Substitutions in a nanobody against a bacterial transposase domain

The target is a bacterial protein containing a transposase InsH N-terminal domain; the sequence shown may be just one domain of it.

Target: MRGSKNRQSAMFYAIRTEHFVPADHPLRPIKKMVDAELARLNDRFNAAYSNIGRPSVPPEHLIKATLLQALYSIRSERKLCEDIAADMRLRWFLDMKPDDPVFDHSTFTKNRDRFHEHGLM

Starting nanobody: EVQLVESGGGQVETGGSLRLSCQASGSYSSILAMAWFRQRPGKEREFVATINIRSGSTTYGSSVKGRFTISRDNAKSTVYLQMNSLKPEDTAVYYCYAYLPRTYSWGQGTQVTVSS

Predicted structure:
Amino acid sequence: MRGSKNRQSAMFYAIRTEHFVPADHPLRPIKKMVDAELARLNDRFNAAYSNIGRPSVPPEHLIKATLLQALYSIRSERKLCEDIAADMRLRWFLDMKPDDPVFDHSTFTKNRDRFHEHGLM
Amino acid sequence: EVQLVESGGGQVETGGSLRLSCQASGSYSSILAMAWFRQRPGKEREFVATINIRSGSTTYGSSVKGRFTISRDNAKSTVYLQMNSLKPEDTAVYYCYAYLPRTYSWGQGTQVTVSS
């Protein structure tokens, strides 16, 4: 076991994205439903990617981020990426760690277009 | 790096108001979001409120929604927590938290005591 001082310091580091999400937040039931549907679609994603290569933005992130854009009426992909970068609730929804990099808006757009062109959306 | 200094804590009667301030020194422009957490006696640290520094978007903990307001003054590198309709349950050490790319910072905390 590591020393208790180091464990306590790691607990301060362990403020998770979920800590920013109230129990009654409207995204909680939405996340539950979307995650269940994405789990059902996993085999289809894996099969599609064997033909076109794995994208730089995971399909789960792409779908969930597009849903956030629609739910919050976010006007551009640039603003969407900025909001995700700075909003722990949105990172939680996307299953992103606080220190995970947020993909650039142009990369997001290219991955969405590629995903759409191959009939995966 | 960013250092955070809280102020505005103190003692107040039930139903009263306090305004906490958190001033950031250093790379304020690198801060993505700031938040308030609190630790009540014998309890774990809990989320109170957060604000996206660039957009101004806010989120509140369920126990403070409608009573507390987080705001920012980017010109002063400062975030505020306006606490209204205070209850004895709000007695806690309040901590300022800053979220930056790949790091974070905590303030030292400020005591708020709400007497019956």

Both chains are numbered sequentially. The target site combines helical residues, including His19, Phe20, Ala86, Met88, Arg89 and Arg91, with loop residues such as Ile15, Pro22, Asp24, Asp87 and Pro98.

All structures and outcomes here are computed predictions, and none is measured. Each candidate is built from the running best and compared with it. At first that is the starting nanobody, which has no reliable modelled pose.

1. What happens when T50D in CDR2 is combined with Y97Q in CDR3? Prediction: The pair is expected to reduce affinity. It adds a negative charge and removes an aromatic ring, but neither design docks convincingly, so contacts cannot explain the result.

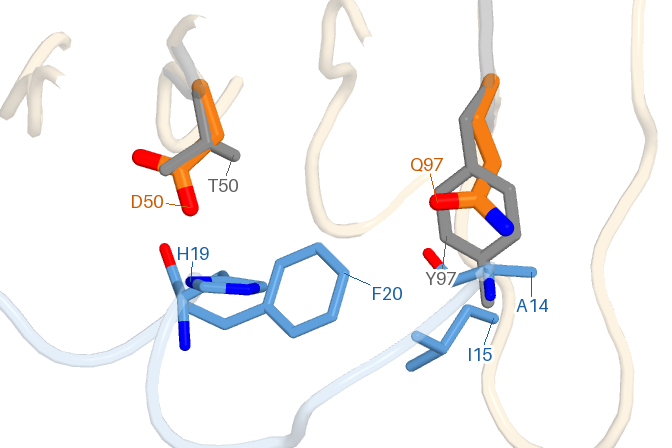
Y97Q and T50D near target Ile15, His19 and Phe20, with the old binder laid onto the new pose (old side chains gray, new orange, target blue). These views use one predicted model apiece and draw its polar contacts as dashes; the text counts only contacts that most of the models share.

2. How does N52R in CDR2 fare? Prediction: Affinity is expected to fall. A long, positive side chain replaces a short amide, and the pose remains too uncertain to show why that matters.

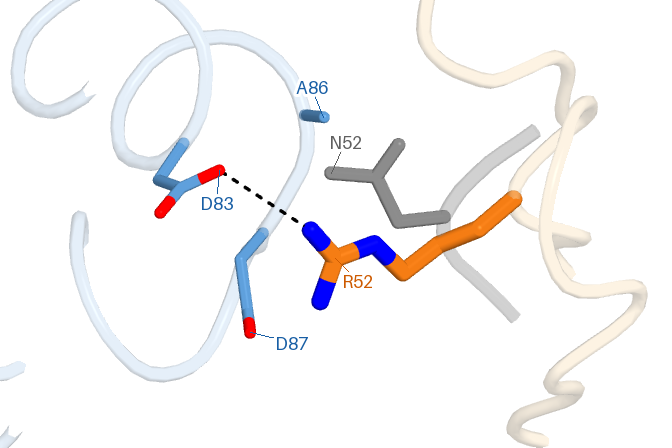
N52R with target Asp83, Ala86 and Asp87.

3. What does A33L do in CDR1? Prediction: This substitution is expected to reduce affinity. Leucine adds hydrophobic bulk, but there are no trustworthy contacts to compare.

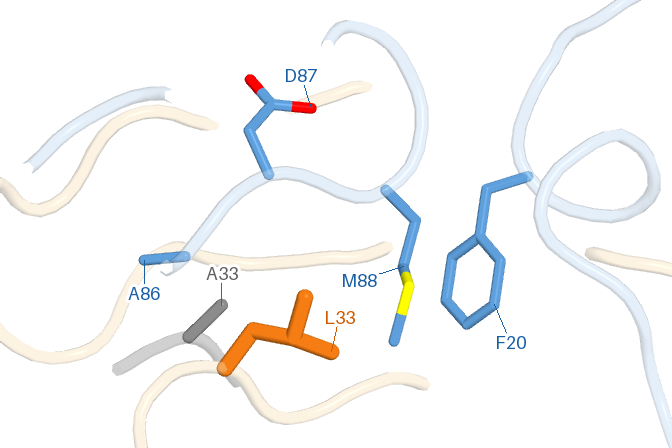
A33L with target Phe20, Ala86, Asp87 and Met88.

4. What follows from T58N in CDR2? Prediction: Lower affinity is expected. One small polar residue replaces another, and with the placement still unresolved, the cause is unknown.

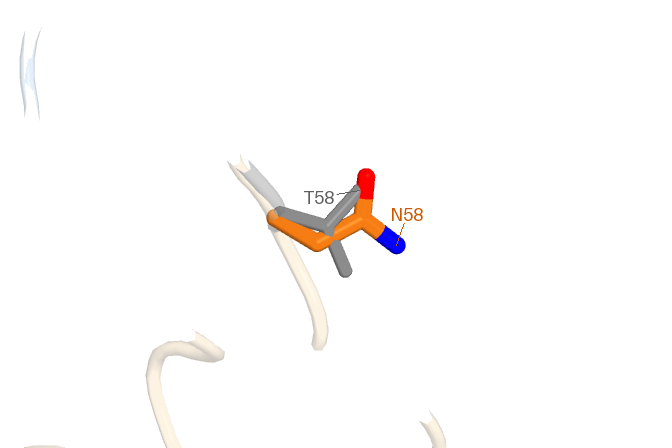
T58N, with the old binder laid onto the new pose and no target residue near enough to draw.

5. What is the effect of R54L with T59I, both in CDR2? Prediction: Together they are expected to reduce affinity. The loop becomes more hydrophobic without finding a dependable pose, and neither substitution can be singled out. The starting nanobody is still the running best.

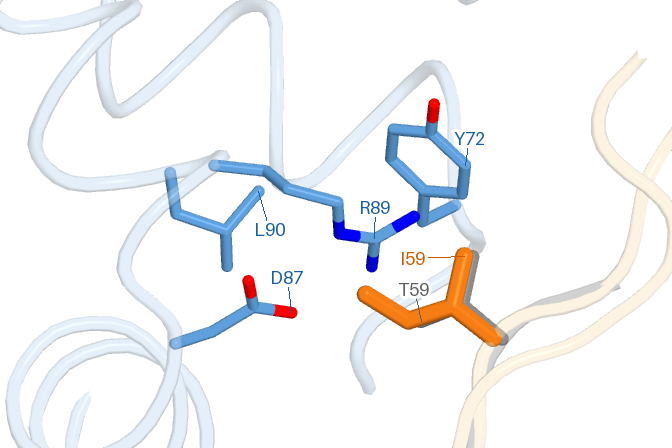
T59I near target Tyr72, Asp87, Arg89 and Leu90, with the old binder laid onto the new pose.

6. How does T50D fare alone? Prediction: It is expected to enhance affinity greatly, and this candidate becomes the running best. A credible pose appears, in which binder Asp50 forms a salt bridge with target Arg89. Threonine has no charge to offer that arginine, so the pairing plausibly anchors CDR2. Candidate 1 differs only by Y97Q, which suggests that the gain also depends on binder Tyr97.

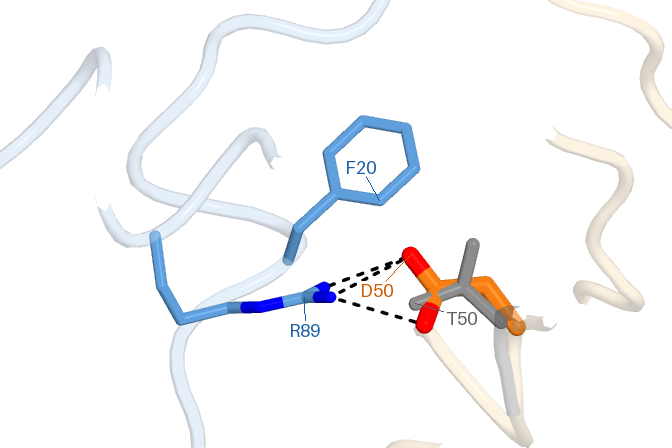
T50D with target Phe20 and Arg89.

7. What do R54Y and T59V do together in CDR2? Prediction: A large drop in affinity is expected. In the running best, binder Arg54 only grazes target Glu82, while binder Thr59 rests against target Pro22 and Arg89 and hydrogen-bonds to the latter. The candidate has no reliable pose. Valine matches threonine's shape but lacks its hydroxyl, a possible cause, though R54Y may also contribute.

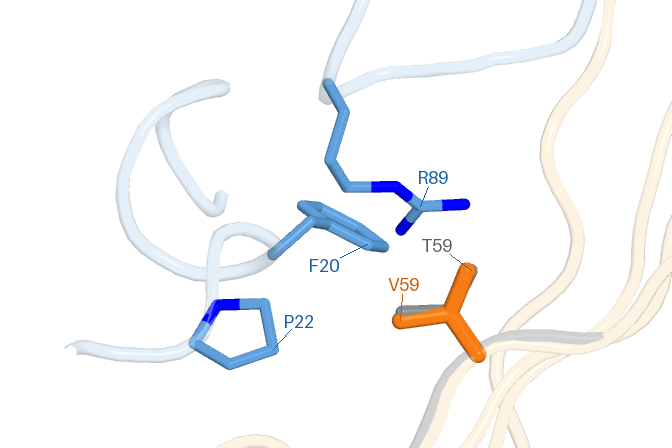
T59V near target Phe20, Pro22 and Arg89, with the variant laid onto the earlier pose.

8. What comes of R102G in CDR3? Prediction: Affinity is expected to stay about the same, and the substitution is not carried forward. Binder Arg102 has no persistent contact with the target, and glycine merely brushes target Asp99. This side chain appears to contribute little.

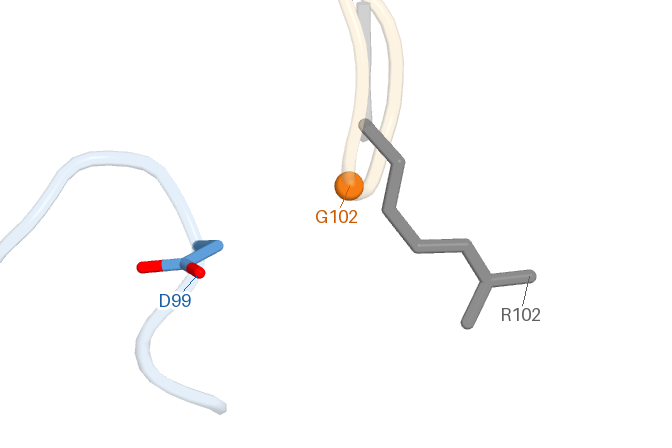
R102G with target Asp99.

9. How does R54S in CDR2 combine with Y99S in CDR3? Prediction: The pair is expected to reduce affinity sharply. Binder Tyr99 lies against target Ala86, Met88 and Pro98, and hydrogen-bonds to Arg91 and the backbone of Pro98. With both serines in place, the pose becomes uncertain. Losing the ring seems likelier to matter than losing binder Arg54's marginal contact, but the effects are not separated.

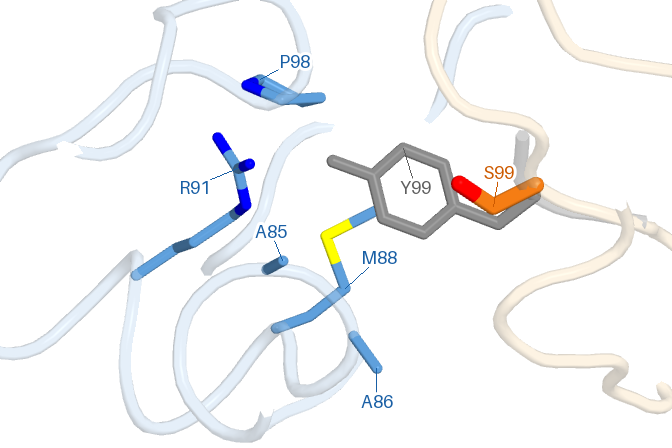
Y99S near target Ala85, Ala86, Met88, Arg91 and Pro98, with the variant laid onto the earlier pose.

10. What does D50L do in CDR2? Prediction: Much lower affinity is expected. Leucine is close to aspartate in size but cannot form the salt bridge to target Arg89, and the model no longer settles on a pose. The negative charge is probably what this position supplies.

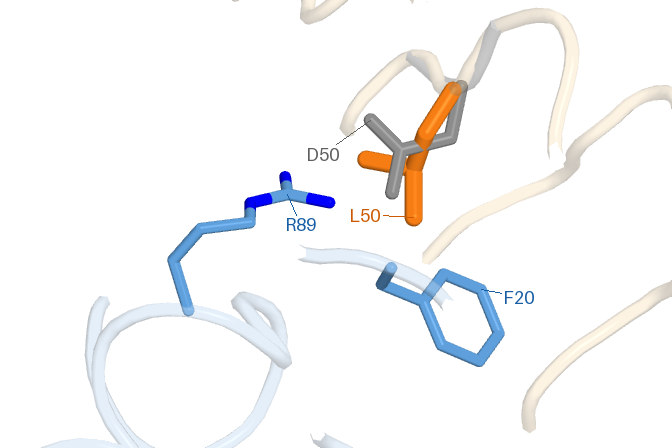
D50L near target Phe20 and Arg89, with the variant laid onto the earlier pose.

11. What happens when R54Y is paired with T59E? Prediction: These CDR2 substitutions are expected to reduce affinity greatly. Glutamate might seem a natural partner for target Arg89, yet no dependable pose replaces the one in which binder Thr59 contacts it. Because candidate 7 also carries R54Y, the tyrosine could account for both results.

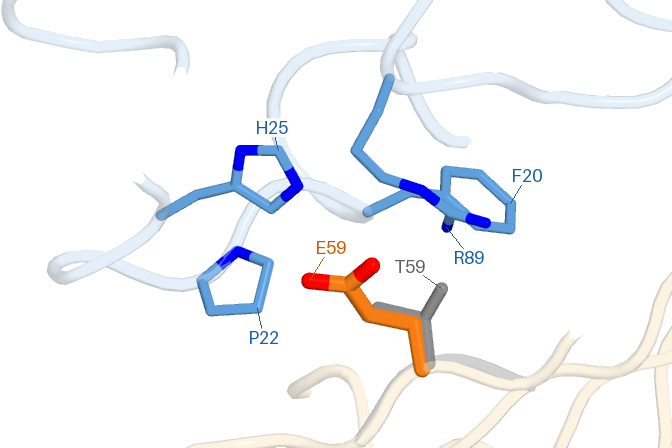
T59E near target Phe20, Pro22, His25 and Arg89, with the variant laid onto the earlier pose.

12. How does A35Y in CDR1 fare? Prediction: Affinity is expected to fall steeply. Binder Ala35 makes only light contact with target Phe20, and with tyrosine the docking becomes unreliable. There may be too little room here for a ring.

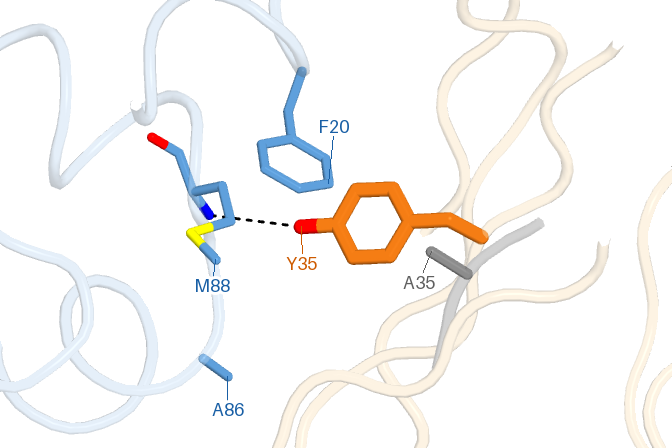
A35Y with target Phe20, Ala86 and Met88.

13. What is the effect of T59W in CDR2? Prediction: It is expected to reduce affinity greatly. Tryptophan lies against target His25 and Arg89, but threonine's contact with Pro22 and hydrogen bond to Arg89 are gone. Binder Ser62 also loses its hydrogen bond to target Asp24, suggesting that the bulky ring disturbs the neighbouring interface.

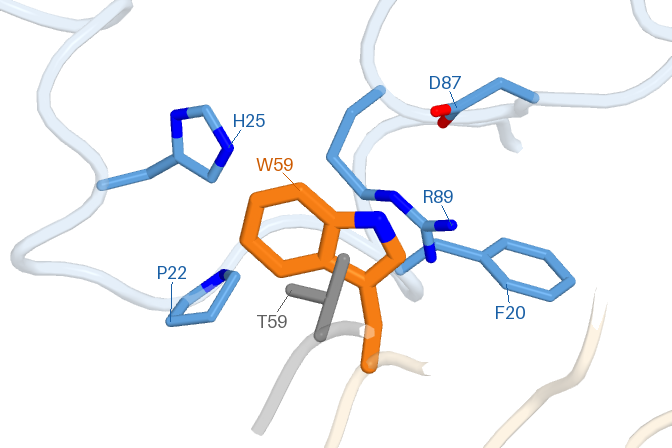
T59W with target Phe20, Pro22, His25, Asp87 and Arg89.

14. What do N52R in CDR2 and Y99F in CDR3 do together? Prediction: They are expected to enhance affinity, and both join Asp50 in the new running best. Where binder Asn52 only skims target Ala86, arginine presses against Ala86 and Asp87 and forms a salt bridge with Asp87, despite sitting near the like-charged target Arg89. Binder Phe99 gives up tyrosine's hydrogen bonds and Ala86 contact, but nestles against target Met88, Arg91 and Pro98. Neither substitution can be credited alone. N52R is unfavorable in candidate 2, so any benefit from it probably depends on Asp50, Phe99 or both.

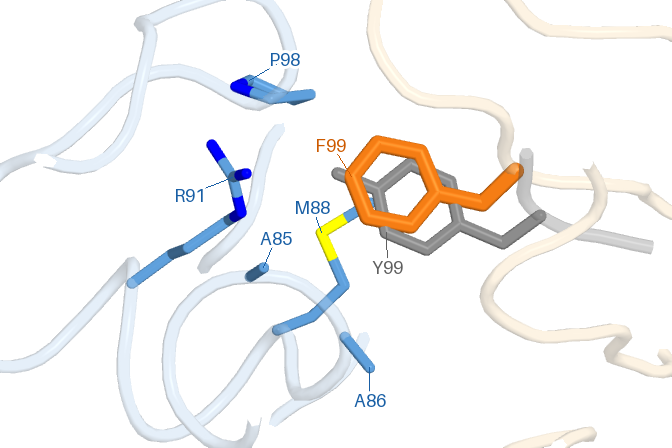
Y99F with target Ala85, Ala86, Met88, Arg91 and Pro98.

15. What does T59I do in this background? Prediction: Affinity is expected to decrease. Isoleucine keeps the contacts with target Pro22 and Arg89 but loses the hydrogen bond. Binder Arg52 also shifts: it stops lying against target Asp87 and leaves Arg89, gaining a salt bridge with Asp83 while approaching the positive Lys79. Threonine's small size and hydroxyl seem to matter, consistent with every replacement tried here.

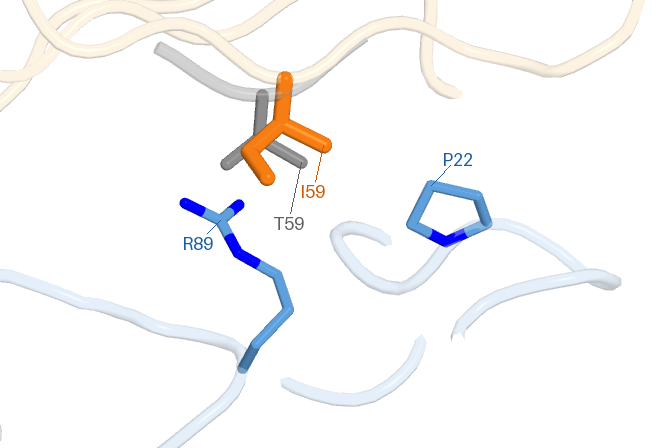
T59I with target Pro22 and Arg89.

16. What follows from D50T with R52T in CDR2? Prediction: The pair is expected to reduce affinity severely. Neutral threonines remove the charges that pair with target Arg89 and Asp87, and the pose is no longer credible. This agrees with the earlier evidence for binder Asp50 but does not isolate Arg52's contribution.

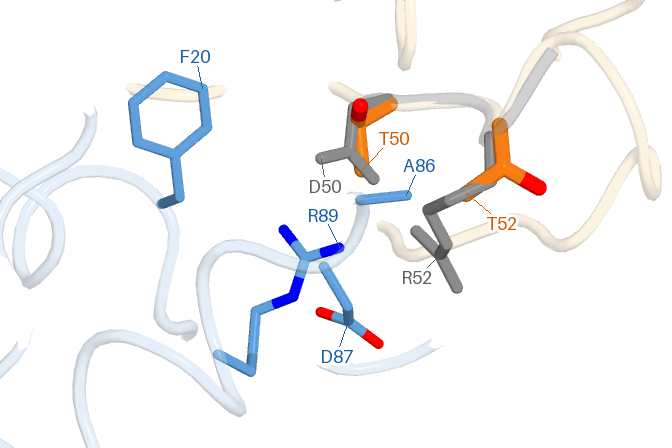
R52T and D50T near target Phe20, Ala86, Asp87 and Arg89, with the variant laid onto the earlier pose.

The overall best is candidate 14, carrying T50D, N52R and Y99F. Its interface is modelled with confidence, and its predicted affinity is far higher than that of the starting nanobody.

Final nanobody: EVQLVESGGGQVETGGSLRLSCQASGSYSSILAMAWFRQRPGKEREFVADIRIRSGSTTYGSSVKGRFTISRDNAKSTVYLQMNSLKPEDTAVYYCYAFLPRTYSWGQGTQVTVSS

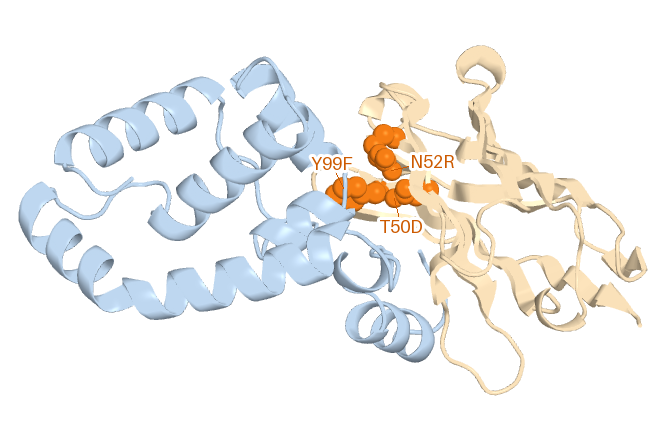
The final complex, with the target pale blue, the binder pale orange and side chains that differ from the start as orange spheres.

The predictions favor a binder that meets target Arg89 with a negative charge at position 50 and a small hydroxyl-bearing side chain, threonine, at 59. They also favor Arg52 facing target Asp87 together with Phe99 against target Met88, Arg91 and Pro98, although that gain is seen only for the pair.

Hydrophobic side chains carry much of the remaining modelled interface. Binder Phe37, Phe47 and Tyr97 gather around target Phe20, with Phe37 also reaching Ile15 and His19. Binder Trp106 meets target Ile15, binder Leu32 meets target Ala86, and binder Ser62 hydrogen-bonds to target Asp24. Of these binder residues, only Tyr97 is varied.

The predictions argue against a neutral residue at binder position 50, larger hydrophobic residues at 59, a bulky ring at 35 and glutamine at 97. Less certainly, they favor keeping an aromatic ring at 99, while position 102 appears to matter little.